A tryptophan sat on the long helix of the target, a bacterial fumarate lyase N-terminal domain-containing protein, beside a run of alanines and valines. A 66-residue minibinder, made of three strands and a helix, was modelled against that surface. Every structure and outcome here was computed, and none was measured.

Target: MARIWSDENRFRTWLAVEVAATETLAEAGLVPKEAAQAIKQRADFRLDRIHEIEAEVRHDVIAFTTAVAEIVGPHARWFHYGLTSNDVVDTAQALLIRTGIPKPSAISPAS

Starting binder: EEIVFTFRVGNSVLRIYVYVDDDDVIYVYAEIYNDSDENARIFRRMLERIYEYLVEVVEELRRRRR

Predicted starting complex, target first:
Amino acid sequence: MARIWSDENRFRTWLAVEVAATETLAEAGLVPKEAAQAIKQRADFRLDRIHEIEAEVRHDVIAFTTAVAEIVGPHARWFHYGLTSNDVVDTAQALLIRTGIPKPSAISPAS
Amino acid sequence: EEIVFTFRVGNSVLRIYVYVDDDDVIYVYAEIYNDSDENARIFRRMLERIYEYLVEVVEELRRRRR
């Protein structure tokens, strides 16, 4: 039952994408700066809480966004700004991430 | 299998596909619909930040696996 790529790592990847997107939208004036600040500071999850919610809603994206919203508080309505991956529940999973990420056309390597 | 993120700015749409291959390499690629100069700049910056954050995730995961 152990997987090379855990649910924790998968959800950490999702969190990183959503937080990065929210910060960029705030810089562009499309998300309030205070909301992006709250999300950057507070956005997190507990894996057991995601699994509890998933057992009820039977949807991993909804469970993830709900669990993060519980931690972020009122500004969380801005956290779901663009996510539409509701049909990936057929077990699409992110495996172990490495620094071999292909360069998108606009990327500046900052690390 | 892929996961898809969709972000909308005005009438422009950025779709980001994240895929992990059998060698645990993460591929990120993007499609932009109804582009404009300003929206393309926003999406380019978003992709840069996403890449930066994903590098940090990978580095953290590698530290934990040692």

The binder's first strand laid Ile3 and Phe5 against that tryptophan, Trp14, with Phe7 farther along. Its helix ran beside the target's, where binder Arg45 and Arg49 formed salt bridges. Each step made substitutions in the best design so far, called the working design.

## Step 1: Positions 51 and 55

Tyrosine 51 went to lysine and valine 55 to arginine. On the binder's helix, the tyrosine had rested on target Ile101 and Ile107, while the valine grazed Ile101. Carrying both substitutions, the binder was probably no different in strength, and the starting design stayed. Neither new residue held a steady contact, suggesting that this hydrophobic patch was dispensable.

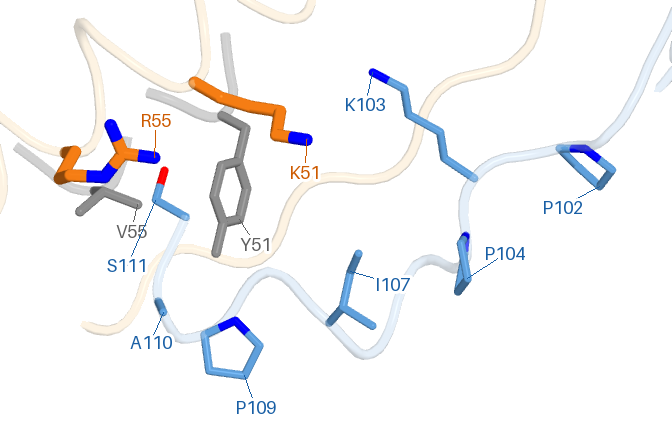
Tyrosine 51 to lysine and valine 55 to arginine near target Pro104 and Ile107, with old side chains gray, new ones orange and target residues blue. In every panel, a dashed line is a polar contact in that particular model; only those that persist from model to model count as bonds in the text.

## Step 2: Positions 51 and 61

Tyrosine 51 went to glutamate and leucine 61, which had touched target Trp5 and Asn9, to methionine. Given this pair, the model expected improved binding, and it became the working design. Glu51 had no steady partner, Met61 kept only Asn9, and the pose shifted to bring binder Ile3 against target Val61. These contacts did not readily explain the gain.

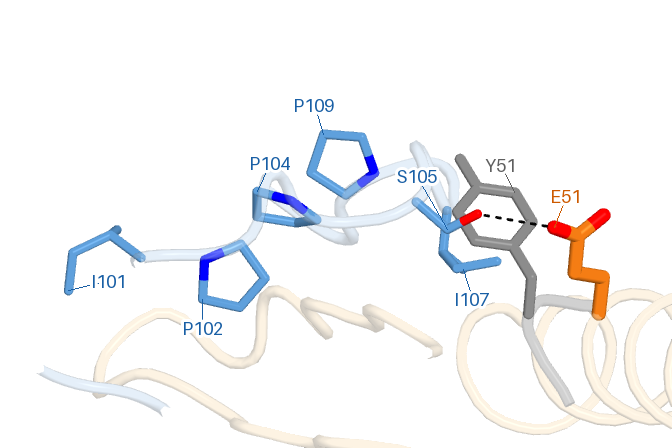
Tyrosine 51 to glutamate, with target Ile101, Pro104 and Ile107.

## Step 3: Positions 2, 20 and 26

Glutamate 2 went to arginine, valine 20 to leucine and isoleucine 26 to methionine. The glutamate had lacked a steady contact, and the other two, on the second and third strands, had leaned on target Thr13. For this variant, predicted binding was stronger, and all three were carried forward.

In a shifted pose, Leu20 met target Ile4 and Trp5, Met26 lay against Trp5, and Arg2 brushed it. Binder Glu1 and Ile3 also reached that ring. Longer hydrophobic side chains plausibly helped enclose the broad indole, though no single substitution could take the credit.

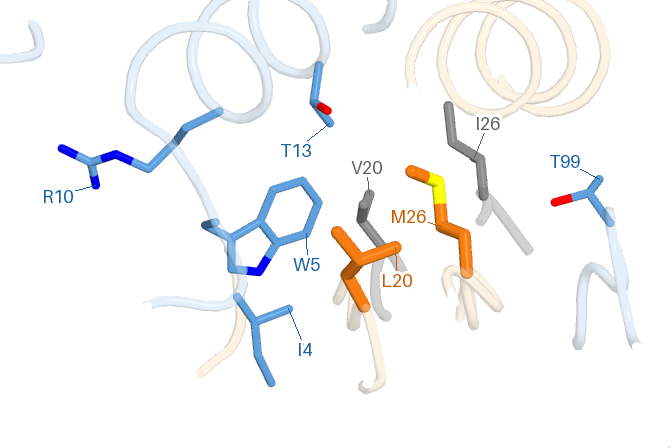
Isoleucine 26 to methionine and valine 20 to leucine, with target Ile4, Trp5 and Thr13.

## Step 4: Positions 24, 58 and 66

Aspartate 24 went to phenylalanine, valine 58 to leucine and arginine 66 to glutamine. The valine had sat on target Thr99, the aspartate had grazed it, and the arginine had no steady partner. Grafting these onto the working design left its predicted grip about the same, so they were dropped. Phe24 found target Ile4, but Leu58 only skimmed Ile97 and Thr99, and binder Met26 left Trp5. Gains and losses may have cancelled.

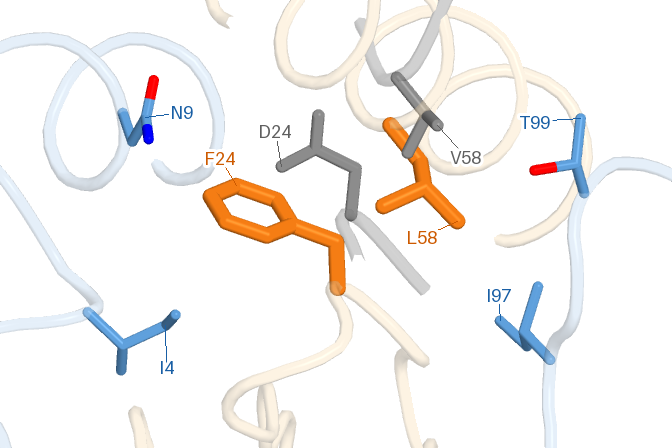
Valine 58 to leucine and aspartate 24 to phenylalanine, with target Ile4, Ile97 and Thr99.

## Step 5: Positions 7, 20 and 27

Phenylalanine 7 and leucine 20 each went to methionine, and tyrosine 27 to phenylalanine. Phe7 had covered target Val17, Glu18, Ala21 and Gly82; Leu20 had touched Ile4 and Trp5, and Tyr27 Leu96 and Ala106. With these, the binder was probably weaker. Met7 kept only Ala21 and Gly82, Met20 only Trp5, and Phe27 nothing steady. A flexible chain may have covered Phe7's patch less well than a flat ring.

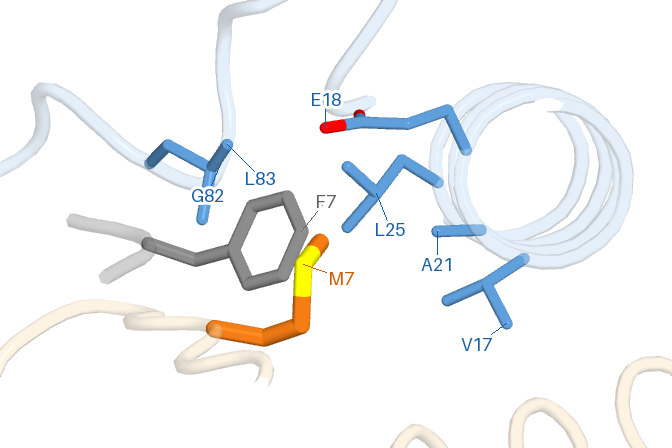
Phenylalanine 7 to methionine, with target Val17, Glu18, Ala21 and Gly82.

## Step 6: Positions 9 and 55

Valine 9, on the first strand against target Leu30, went to isoleucine, and valine 55, now without a steady contact, to arginine. The model expected essentially unaltered binding, and neither was kept. Ile9 added target Leu25 while Arg55 found no partner, so a little extra hydrophobic contact apparently bought nothing here.

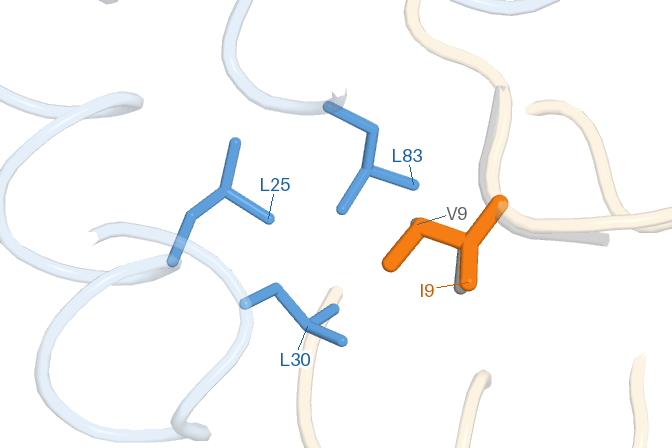
Valine 9 to isoleucine, with target Leu25 and Leu30 and the old binder laid onto the new pose.

## Step 7: Positions 23, 45 and 51

Aspartate 23 went to glutamate, arginine 45 to threonine and glutamate 51 to lysine. The aspartate had no steady partner, Arg45 had touched target Thr24 and paired with Glu27, and Glu51 had settled on Leu95. Predicted binding was on par with the working design, which stayed. Thr45 kept Thr24 without the salt bridge, and Lys51 grazed target Ile107. Neither original charge looked essential.

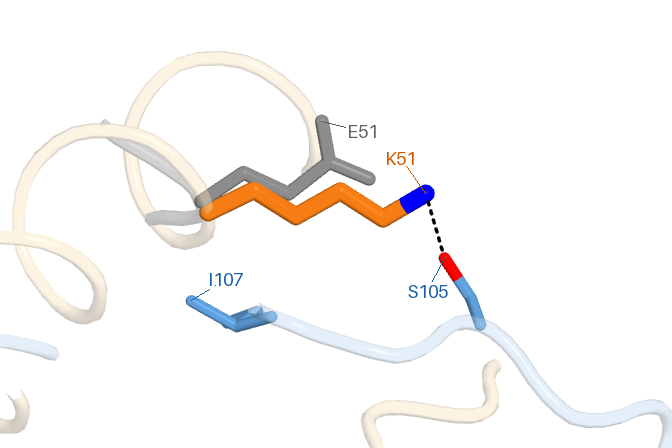
Glutamate 51 to lysine, with target Ser105 and Ile107 and the old binder laid onto the new pose.

## Step 8: Positions 1, 5 and 29

Glutamate 1 went to alanine, phenylalanine 5 to leucine and tyrosine 29 to glutamine. Glu1 had touched target Trp5, Phe5 had spanned Trp14, Val17 and Leu83, and Tyr29 had brushed Ala94. These substitutions loosened the modelled grip. Leu5 traded Leu83 for Glu18, the other two held no steady contact, and binder Val18 left Trp5. Thinner packing around the target's tryptophans was a plausible cause.

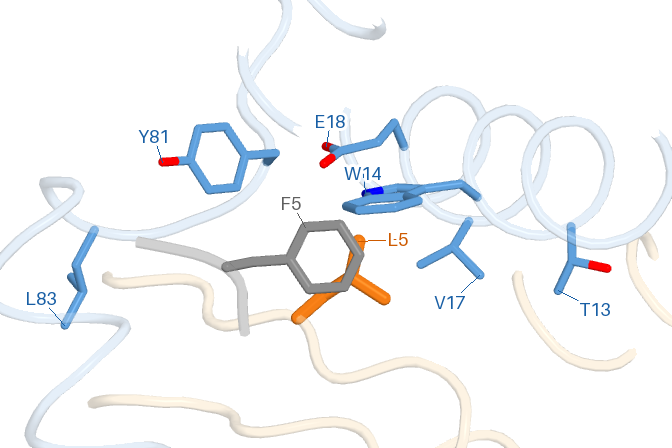
Phenylalanine 5 to leucine, with target Trp14, Val17, Glu18 and Leu83.

## Step 9: Positions 7, 44 and 54

Phenylalanine 7 went to leucine, arginine 44 to glutamine and leucine 54 to arginine. Phe7 and the helix's Leu54 had shared target Val17, with Leu54 also on Thr13; Arg44 had no steady contact. Carrying all three, the binder was probably far weaker. Leu7 moved to target Leu25 and Leu83, Arg54 hydrogen-bonded to Asn9, and binder Glu1 and Ile3 left Trp5. Losing both contacts on Val17 while putting a charge in a hydrophobic spot likely unsettled the interface.

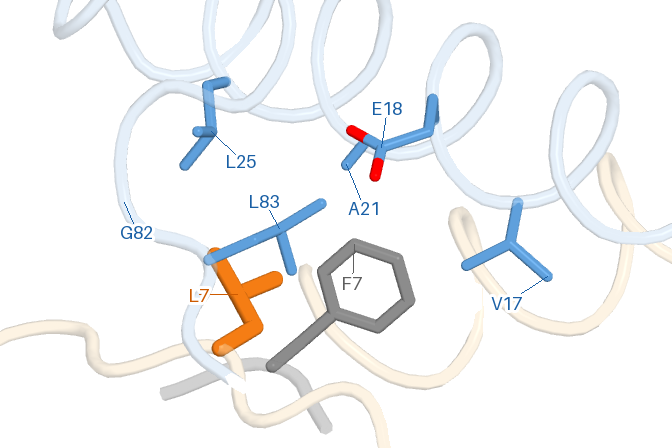
Phenylalanine 7 to leucine, with target Val17, Leu25 and Leu83.

## Step 10: Positions 27, 31 and 64

Tyrosine 27 went to asparagine, glutamate 31 to phenylalanine and arginine 64 to glutamine. Tyr27 had lain on target Leu96 and Ala106, Glu31 on Val89, and Arg64 had hydrogen-bonded to Asn9. Given these, the model expected much the same binding, and the working design stayed. Asn27 lost its contacts, Phe31 met target Ala92, and Gln64 only skimmed Asn9. The tyrosine seemed expendable, making it a less likely culprit in step 5.

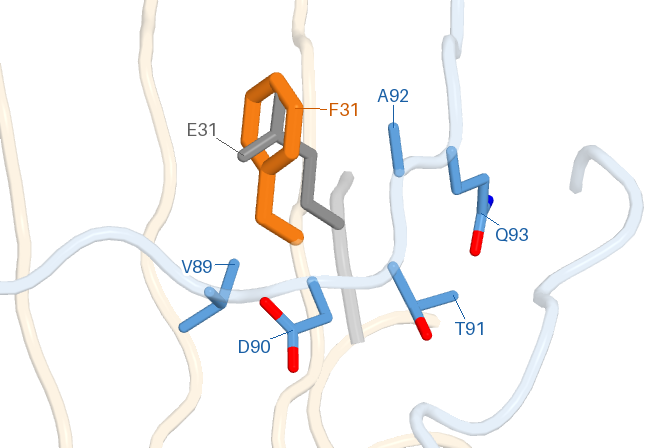
Glutamate 31 to phenylalanine, with target Val89 and Ala92.

## Step 11: Positions 1, 7 and 27

Glutamate 1, beside target Trp5, went to proline; phenylalanine 7, over Val17 and Ala21, to tyrosine; and tyrosine 27, on Leu96 and Ala106, to leucine. For this variant, expected binding was weaker. Tyr7 hydrogen-bonded to target Glu18 but lost Val17 and Gly82, Leu27 kept Leu96, and neither Pro1 nor binder Ile3 held Trp5. Like methionine and leucine before it, tyrosine at position 7 gave up Val17, perhaps a shared reason for the declines.

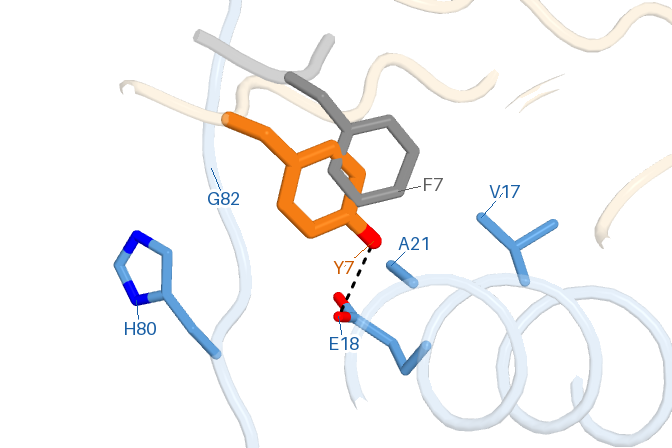
Phenylalanine 7 to tyrosine, with target Val17, Glu18 and Ala21.

## Step 12: Positions 4, 32 and 53

Valine 4 went to glutamine, isoleucine 32 to methionine and tyrosine 53 to threonine. Val4 had grazed target Asn86 and Ile32 had no steady partner, while Tyr53 had covered Ala16, Val19 and Ala20 and hydrogen-bonded to Glu23. Together they loosened the predicted grip. Thr53 reached only Ala16, and the other two held nothing steady. Threonine was probably too short to replace both the ring's packing and its hydrogen bond.

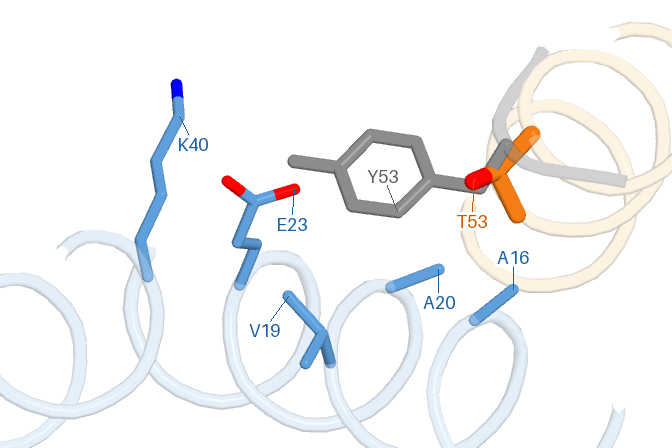
Tyrosine 53 to threonine, with target Ala16, Val19, Ala20 and Glu23.

## Step 13: Positions 5, 45 and 54

Phenylalanine 5 went to leucine, arginine 45 to lysine and leucine 54 to tryptophan. Phe5 and Leu54 had both pressed on target Val17, and Arg45 had paired with Glu27. So altered, the binder was probably far weaker. The model could not place it with confidence, leaving no contacts to interpret. Step 7 had tolerated losing Arg45, so suspicion fell on the smaller Leu5 and bulky Trp54.

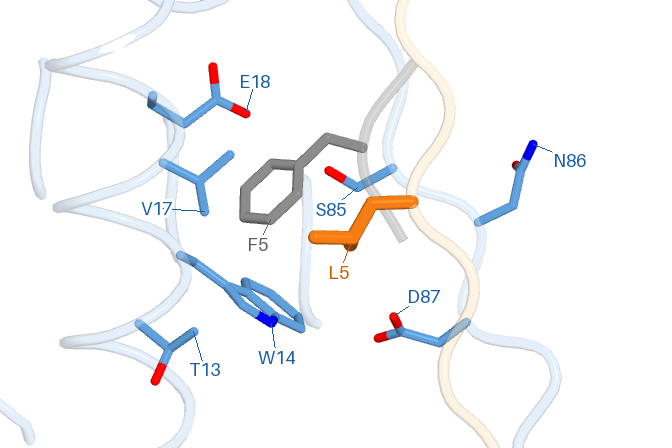
Phenylalanine 5 to leucine, with target Thr13, Trp14 and Val17.

## Step 14: Positions 51 and 57

Glutamate 51, on target Leu95, went to aspartate, and valine 57, on Arg12, to proline. The model expected diminished binding. Asp51 just brushed target Thr99, Pro57 had no steady contact, and binder Arg64 lost its hydrogen bond to Asn9. Proline lacks the backbone NH that a helix relies on, making it the likelier cause.

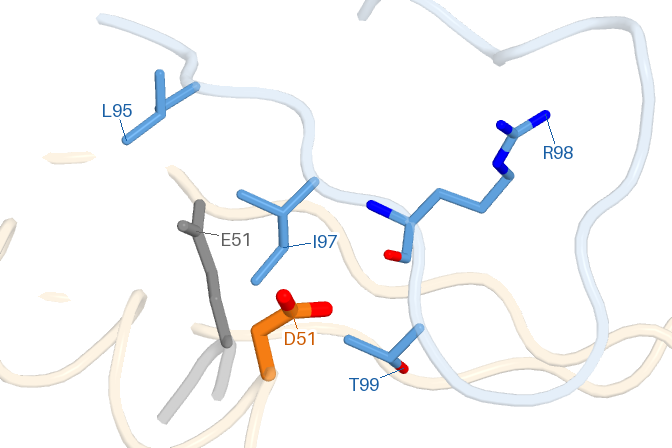
Glutamate 51 to aspartate, with target Leu95 and Thr99.

## Step 15: Positions 6, 21 and 31

Threonine 6 went to serine, aspartate 21 to lysine and glutamate 31 to valine. Thr6 had grazed target Gly82 and Thr84, Asp21 had grazed Ile4, and Glu31 had rested on Val89. Predicted binding was weaker. Ser6 made a backbone hydrogen bond with target Gly82, Lys21 brushed Trp5 and Val31 brushed Leu95. Binder Glu1 and Ile3 slipped off Trp5, which may have outweighed the new bond.

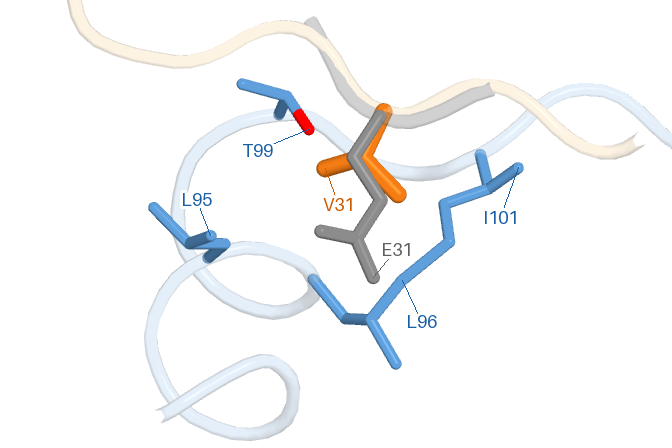
Glutamate 31 to valine, with target Leu95 and Leu96 and the old binder laid onto the new pose.

## Step 16: Positions 18, 26 and 61

Valine 18 went to leucine, methionine 26 to phenylalanine and methionine 61 to tyrosine. The first two had lain against target Trp5, and Met61 against Asn9. Grafting on these larger residues loosened the modelled grip. Tyr61 touched both Trp5 and Asn9, but Leu18 moved to Thr13, Phe26 only grazed Pro109, and binder Glu1 and Ile3 left Trp5. The added bulk seemed to break up the cluster around that ring.

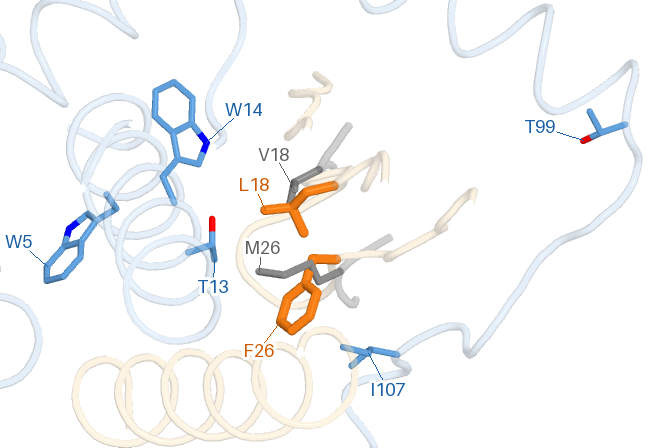
Methionine 26 to phenylalanine and valine 18 to leucine, with target Trp5, Thr13 and Pro109.

## The design and its target

The best design came from step 3, with Arg2, Leu20, Met26, Glu51 and Met61. It was predicted to bind better than the start, with a confidently modelled interface.

Final binder: ERIVFTFRVGNSVLRIYVYLDDDDVMYVYAEIYNDSDENARIFRRMLERIEEYLVEVVEEMRRRRR

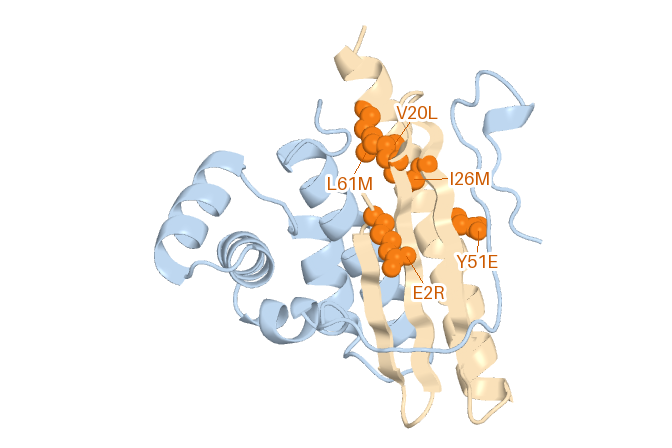
The final complex, with the target pale blue, the binder pale orange and side chains that differ from the start as orange spheres.

The predictions favored hydrophobic cover over target Trp5, Trp14 and Val17. Binder Ile3, Val18, Leu20 and Met26 supplied medium-sized side chains around Trp5, while phenylalanines at 5 and 7 and leucine at 54 converged on Val17. Tyrosine at 53 offered a ring for the target's alanines and a hydrogen bond to Glu23. Binder Arg49 paired with target Glu23 and Glu27 but was never varied, and positions 27, 45 and 55 looked forgiving.

Because substitutions came in groups, individual blame remained an inference. Still, the predictions argued against replacing either phenylalanine, putting charge or bulk at 54, shortening Tyr53, placing proline in the helix, or crowding the cluster around target Trp5.